Q: Our target is the sporulation initiation inhibitor protein Soj, from bacteria, and our binder is a nanobody. Both chains are numbered sequentially, with no antibody numbering scheme.

Target: MAKIIAIVNQKGGVGKTTTAVNITAALALSGAKVLLCDFDPQANATSGLGVDKKIVTNSVYDMLINEALPEKCVTHTEYGDVIPSCSALAGATVELISLEKREYRLQKQLDYLRSAYDYILIDCPPSLELLTLNALCASDSILIPVQCEYYALEGLSDLMSTMRAVKRTLNPRLEIFGVLLTMFDGRTNFSNQVAQEVRRHFPGKTFKSVIPRNVRIAEAPSYGVPVFAYDRTSKGALAYMAVAEEILRK

Starting nanobody: QVQLVETGGGSVQAGDSLTLSCAASERISSFIVMGWYRQVPGKEREPVAALIPEFDFTNYADSVEGRFTISRDNAKNTMYLRMSSLKPEDTAVYYCAAKGRAPYGPARDYWGQGTQVTVSS

Computed backbone of the complex, before any changes:
């Protein structure tokens, strides 16, 4: 049965989609059966795995709103399977408001896919609205990329408040899978301060591997590929492979 | 409604110390971040110091680091700014600010009414 892991942070620009794409690909390269559910209307994870979002016929929107069969919404790629997103998902919050069990629609659909995969990852939208609640209710745990920058701990504190509320009221099984330090620059005192605070507050839950600031990670999305397919020897590619090894051992 | 009330402003000489207080109507732990801002007339409000209660993490503007200390008393729901080695350029209206926890919606910002600090040379 698949572990369902939401990749979340409430601050934009924290490498959420990059983490989702590259961990999916790294787990798949390591032999795991992996599905990435692109749950962001921008569809950047869809494009990042090489799927053209303009020709997608069955998307996460169709699965969520129109109850399309989950297996019909899966696109196979050489980097793992994906449920593509589309811009129509931006309007789904309004459509969900009047529906029964509106927080649990994604859970219902993804539960049908658990037996086919080892991991199901969800690339969550950046805002705290009904789409994000659907992702958190569908998930067993959350993976939190934290960019080592000035506002990182504020964003993390905000997310923890959300996670605690969801755990109390909507999904009692929700746990922290891990915190992943991203865009790390060990030469700066501030990056090291953030890393130290995260490690202190999440003992045993902070990944040992860190994702460095790396130009190859930033370049790969414009080619529609994960970083190891773009430059498999880059520090970025090696770092995501190390993160995947940590995930497989959990 | 969250209320933030600053006290402790006043006029002092350069080199003196002054401590500002911000009494909150809620527990300090109910905020994502609290902090102090200051504003000189005709200029934008600028950050001075911040406290993230969950991590007990503090941060300071470069212009005040080493001279100012932010702290809190959880039992009194009060945040402090101890200002030492004050300079005339520290003259401003000082505001207490906080961002509330909003687990299902956008966080709301709260501001005090401000307290004047005047540093004479």
């Amino acid at each position: 049965m698949a572990k369902i892991i939401a990749i979340v942070n409430q601050k934009g620009g924290v490498g959420k989609t990059t983490t989702a794409v590259n961990i999916t690909a790294a787990l798949a390269l390591s032999g795991a059966k992996v599905l990435l559910c692109d749950f962001d209307p921008q569809a950047n994870a869809t494009s990042g795995l090489g799927v053209d979002k303009k020709i997608v016929t069955n998307s996460v929107y169709d699965m969520l709103i129109n109850e399309a069969l989950p297996e019909k919404c899966v696109t196979h790629t050489e980097y793992g399977d994906v449920i593509p997103s589309c811009s129509a998902l931006a309007g789904a919050t309004v459509e969900l408001i009047s529906l029964e069990k509106r927080e649990y629609r994604l859970q219902k659909q993804l539960d049908y896919l658990r037996s086919a995969y080892d991991y199901i990852l969800i690339d969550c939208p950046p805002s705290l609205e009904l789409l994000t609640l659907n992702a958190l209710c569908a998930s067993d745990s959350i993976l939190i990329p934290v960019q080592c920058e000035y506002y990182a701990l504020e964003g993390l504190s905000d997310l923890m408040s959300t996670m605690r509320a969801v755990k109390r009221t909507l999904n009692p099984r929700l746990e922290i899978f891990g915190v992943l330090l991203t865009m790390f620059d060990g030469r700066t005192n501030f990056s090291n301060q953030v890393a130290q605070e995260v490690r202190r507050h999440f003992p045993g839950k902070t990944f040992k591997s860190v994702i460095p600031r790396n130009v190859r990670i930033a370049e790969a999305p414009s080619y529609g590929v994960p970083v190891f397919a773009y430059d498999r020897t880059s520090k970025g590619a090696l770092a995501y492979m190390a993160v995947a090894e940590e995930i497989l051992r959990k | 409604q969250v209320q933030l009330v600053e006290t402790g402003g006043g006029s002092v000489q350069a080199g003196d110390s002054l401590t500002l207080s911000c009494a909150a109507s809620e527990r300090i732990s109910s905020f994502i971040v609290m902090g102090w801002y200051r504003q000189v007339p005709g200029k934008e409000r600028e950050p001075v110091a911040a406290l993230i209660p969950e991590f007990d993490f503090t941060n300071y503007a470069d212009s005040v680091e080493g001279r100012f200390t932010i702290s809190r008393d959880n039992a009194k729901n009060t945040m402090y700014l101890r200002m030492s080695s004050l300079k005339p350029e520290d003259t401003a209206v000082y505001y207490c600010a906080a961002k509330g926890r909003a687990p299902y919606g956008p966080a709301r910002d709260y501001w005090g009414q401000g307290t004047q600090v005047t540093v004479s040379s």

How does this design sit?

A: Every structure and effect here is computed by comparing predicted interfaces, and none is measured. The nanobody lies against a mostly helical surface. Its CDR1 meets target Glu154 and Asp158, its CDR2 covers the area around Leu153, Ser157 and His201, and its CDR3 extends toward Ala165 and Leu133. Each variant is compared with the parent, meaning the best design so far.

Q: Take I32L, I52F and F55I together. Binder Ile32 rests on target Glu154 and Asp158, Ile52 on Leu153 and Glu154, and Phe55 on Leu153, Leu156, Ser157, His201 and Phe202. How do these mutations alter the interaction?

A: The predicted interaction is greatly diminished, and the nanobody has no reliable placement. All three side chains remain hydrophobic, so shape may be the problem, but no single mutation can be blamed.

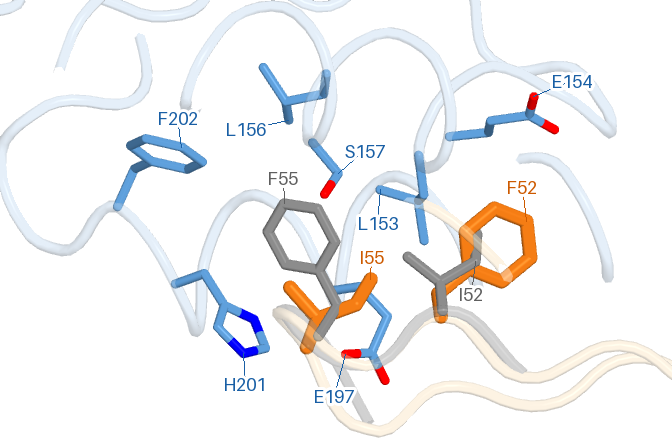
F55I and I52F are laid onto the parent's pose near target Leu153, Glu154 and His201, with old side chains gray, new ones orange and target residues blue. Only one of the repeated predictions is pictured each time, with dashes for its possible hydrogen bonds; the description keeps to bonds found in a majority of the models.

Q: With F55G alone, which removes that ring from beside target Leu153, Leu156 and Phe202, does binding get worse or better?

A: Much worse, by prediction, and no trustworthy pose emerges. Glycine probably leaves this largely hydrophobic patch uncovered, and it may also loosen CDR2.

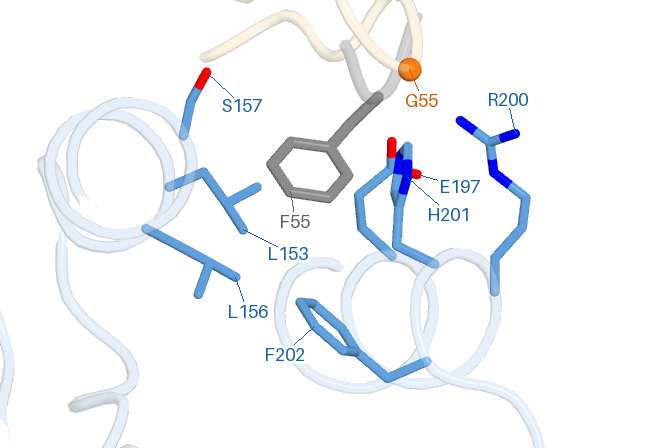
F55G is shown with target Leu153, Leu156, His201 and Phe202.

Q: Does I32Q, at the CDR1 residue lying against target Glu154 and Asp158, cost us anything?

A: Yes, a great deal of predicted binding is lost, and the complex becomes uncertain. Acidic neighbors might seem to invite a polar partner, but their side chains also have carbon stems, which a compact hydrophobic residue may cover better than glutamine does.

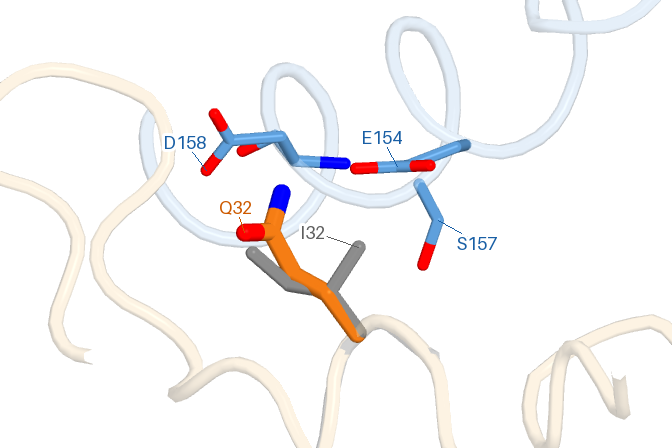
I32Q is laid onto the parent's pose beside target Glu154, Ser157 and Asp158.

Q: What does I32G do, taking away the side chain that touches those same two acids?

A: It sharply weakens the computed interaction, again without a dependable pose. Together with the glutamine result, this suggests that isoleucine's nonpolar bulk supports the contact or the loop's shape.

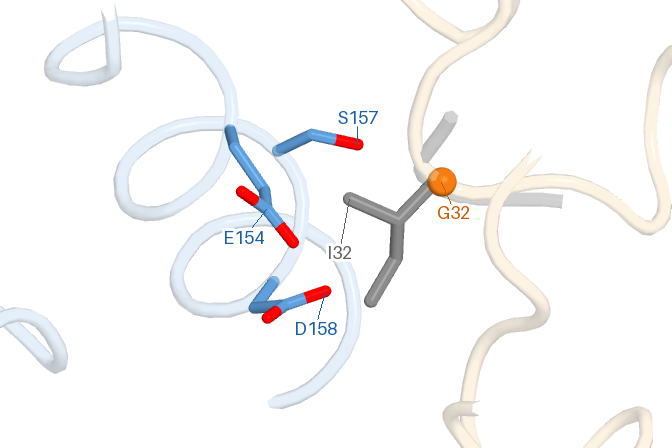
I32G is shown with target Glu154, Ser157 and Asp158.

Q: In CDR3, Arg101 hydrogen-bonds to target Ser157 and sits near the like charge of Arg164. Tyr104 lies on Leu133 and Ala165, with hydrogen bonds to Thr169 and the Ala165 backbone. Gly105 has no lasting contact. Are R101K, Y104H and G105P together worse or better?

A: Far worse, most likely, as the prediction cannot settle on a binding mode. Lysine offers fewer hydrogen bonds, histidine is smaller and more polar, and proline restricts the backbone. Any of these could be responsible.

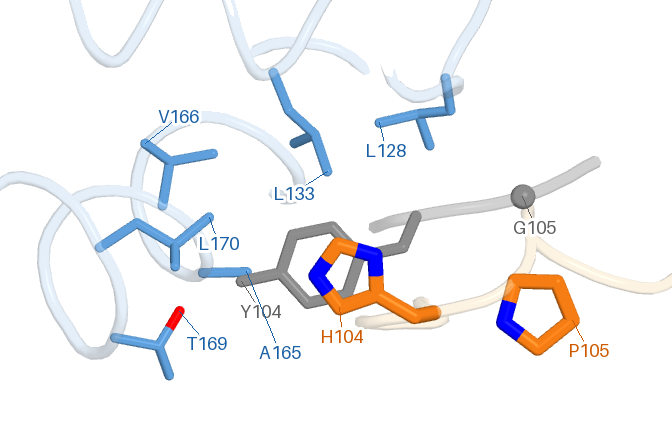
Y104H and G105P are shown near target Leu133, Ala165 and Thr169.

Q: Does Y104G by itself cost anything, given the tyrosine's contacts with target Leu133, Ala165 and Thr169?

A: No, it gains predicted binding and becomes the parent. Gly104 only grazes target Leu128, Glu129, Leu130 and Leu133, while binder Glu54 now rests against Ser157 and Arg101 against Asp158. Perhaps tyrosine fits awkwardly despite its hydrogen bonds, and removing it lets the loops settle.

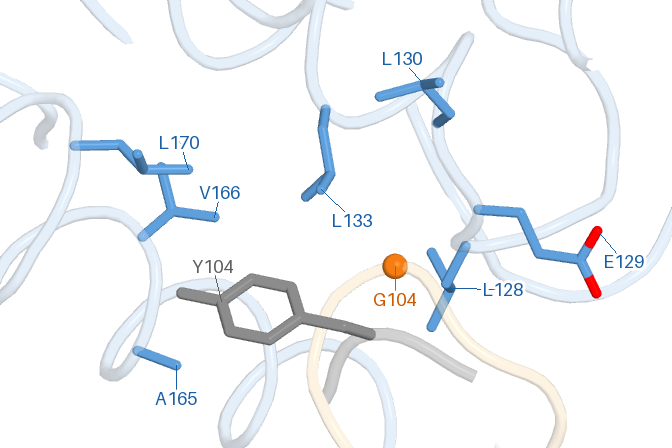
Y104G is shown with target Leu128, Leu133 and Ala165.

Q: In this parent, Val33 contacts target Glu154, Pro103 contacts Ala165, and Gly104 skims the area around Leu133. How do V33T, P103A and G104F alter the interaction?

A: The modelled interaction is enhanced, and all three are carried forward. Thr33 stays on Glu154, Ala103 only brushes Ala165, and binder Arg101 no longer packs against Asp158, though the two share a salt bridge. Phe104 nestles against target Leu133, Ala165, Val166 and Leu170. A ring without tyrosine's hydroxyl plausibly suits that nonpolar patch, but the gain belongs to the three mutations jointly.

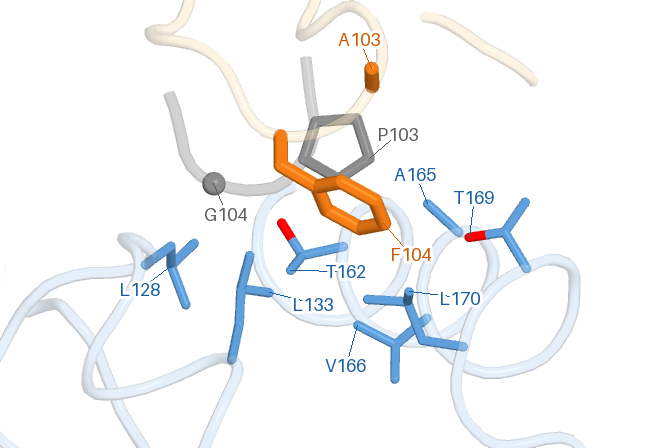
G104F and P103A are shown with target Leu133, Ala165, Val166 and Leu170.

Q: R101H replaces the arginine in that salt bridge with target Asp158. Worse or better?

A: Worse, according to the prediction, so arginine stays. His101 hydrogen-bonds to Asp158 and the Thr162 backbone, and lies against both residues and Ser161. Histidine is mostly uncharged, however, and these contacts apparently do not make up for the charge pairing.

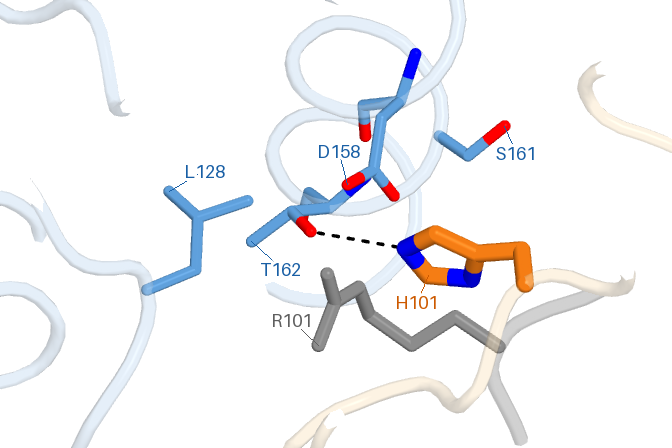
R101H is shown with target Asp158, Ser161 and Thr162.

Q: Binder Thr33 sits on target Glu154, and Phe104 on the Leu133 patch. Glu54 touches Ser157 and Met160, hydrogen-bonds to His201 and forms a salt bridge with Arg164. Is there a cost to T33N, E54D and F104W?

A: Yes, a large one in predicted binding. Asn33 hydrogen-bonds to Glu154, and Trp104 keeps the phenylalanine's partners. Asp54 bonds to Ser157 and keeps a backbone hydrogen bond with His201, but loses Arg164 and Met160. Elsewhere, binder Phe57 picks up target Phe190, and Arg101 bonds to Ser161. Aspartate may be too short for the salt bridge, although either of the other mutations could contribute.

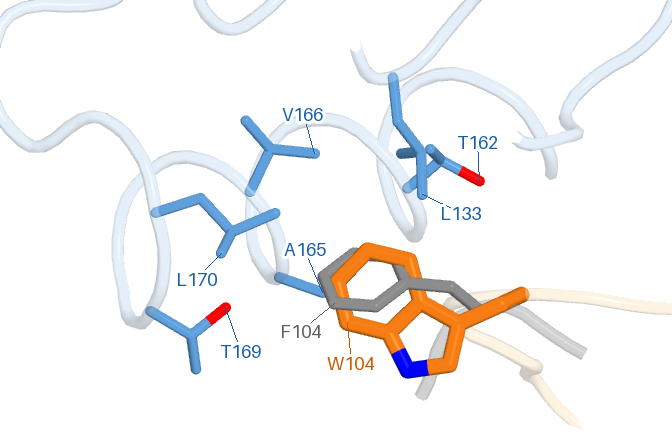
F104W is shown with target Leu133, Ala165, Val166 and Leu170.

Q: Gly100, in CDR3, has no persistent contact with the target. What effect does G100Y have?

A: It strengthens the predicted interaction, and this variant is the new parent. The contacts do not explain why: Tyr100 makes no lasting contact either, and binder Lys99 loses its salt bridge to target Glu154. An effect on the shape or stiffness of the loop is one possibility.

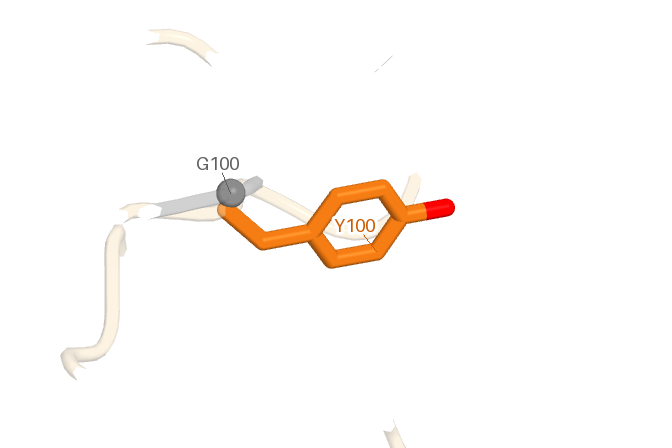
G100Y is shown with no target residue close enough to be drawn.

Q: Binder Phe55 now touches target Leu153, Leu156, Ser157, Glu197, His201 and Phe202, and its backbone hydrogen-bonds to Arg200. Does F55V make binding worse or better?

A: Far worse, in the prediction. Val55 keeps the backbone bond and still meets Leu153 and His201, but reaches none of the others. As with glycine, the likely problem is too little side chain to fill the site, so being hydrophobic is not enough.

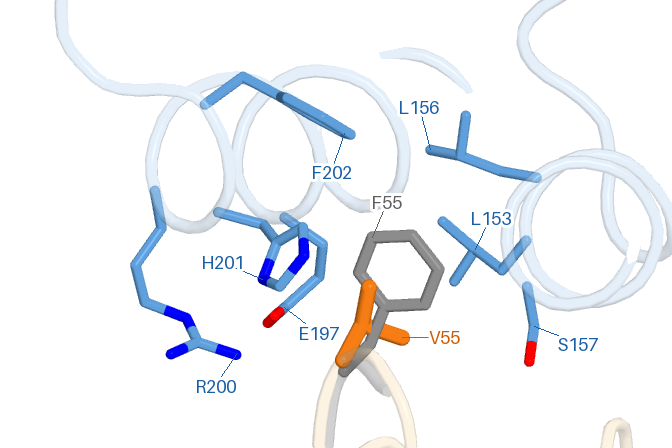
F55V is shown with target Leu153, Leu156, His201 and Phe202.

Q: Phe31, in CDR1, makes only glancing contact with target Ser157. Does F31L cost anything?

A: No, predicted binding holds about level, and the parent is kept. Leu31 is just as marginal against Ser157, which suggests that the ring adds little at this edge of the interface.

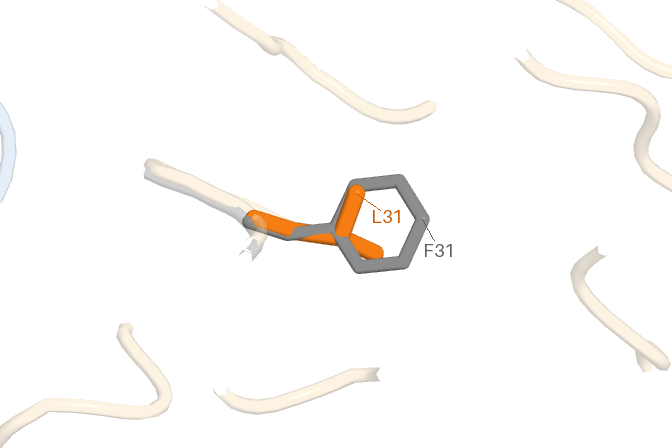
F31L is shown with no target residue near enough to appear.

Q: How does I52K alter the interaction, where the isoleucine lies against target Leu153 and Glu154?

A: The computed interaction is greatly diminished. Lys52 touches the same residues but forms no salt bridge with Glu154, and binder Ile32 loses a backbone hydrogen bond to target Ser157. Placing an unpaired charge beside Leu153 is probably costly, even with an acid nearby.

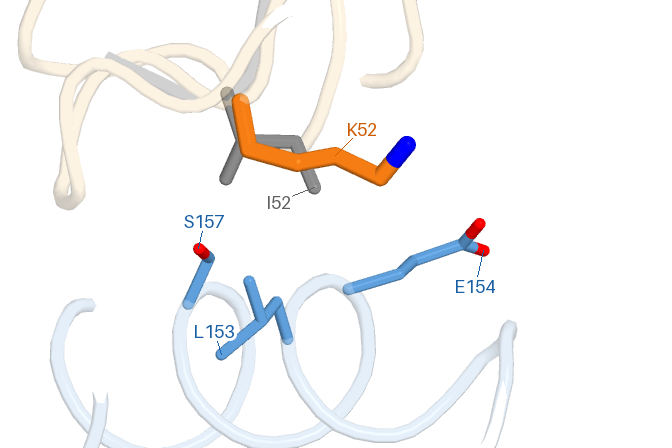
I52K is shown with target Leu153, Glu154 and Ser157.

Q: Binder Phe31 grazes target Ser157, Thr33 rests on Glu154, and Phe104 covers Leu133, Ala165, Val166 and Leu170. Are F31W, T33D and F104Y together worse or better?

A: Much worse, most likely, with no convincing pose predicted. Asp33 could repel Glu154, tyrosine returns a hydroxyl to a nonpolar patch, and tryptophan may crowd CDR1. This variant cannot separate those explanations.

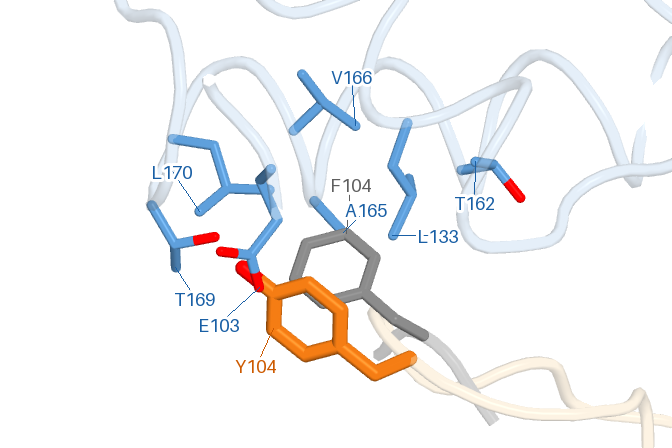
F104Y is laid onto the parent's pose near target Leu133, Ala165, Val166 and Leu170.

Q: Which design is best overall?

A: The one carrying V33T, G100Y, P103A and Y104F relative to the start. It is predicted to bind far better than the starting nanobody, and its modelled interface is confident.

Final nanobody: QVQLVETGGGSVQAGDSLTLSCAASERISSFITMGWYRQVPGKEREPVAALIPEFDFTNYADSVEGRFTISRDNAKNTMYLRMSSLKPEDTAVYYCAAKYRAAFGPARDYWGQGTQVTVSS

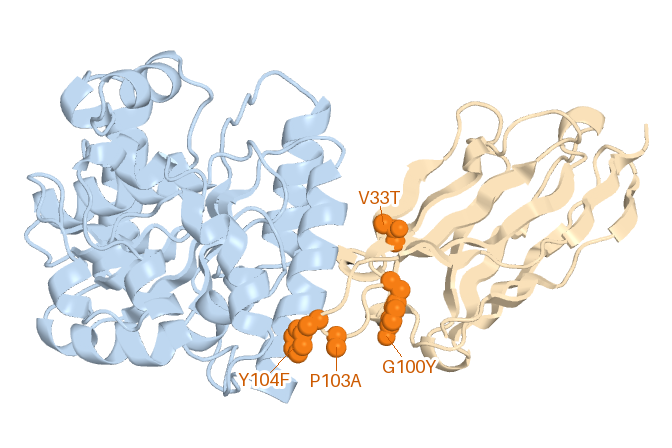
The whole final complex is shown with the target pale blue, the binder pale orange and the side chains that differ from the start as orange spheres.

Q: What does this target want from a binder?

A: The predictions favor a hydrophobic core with well-placed charges around it. Binder position 55 wants a large ring against target Leu153, Leu156, His201 and Phe202, and positions 32 and 52 do best with isoleucine beside Glu154. Arg101 supplies a positive charge for target Asp158. Tyrosine is favored over glycine at 100, apparently for indirect reasons, while 31 accepts leucine or phenylalanine.

With less certainty, since the evidence comes from combined mutations, the predictions favor phenylalanine at 104 for the patch around target Leu133 and Leu170, a glutamate at 54 long enough to reach Arg164, and a small uncharged residue at 33. They argue against shrinking Phe55, putting glycine or glutamine at 32, placing lysine at 52, or trading the Arg101 salt bridge for neutral contacts.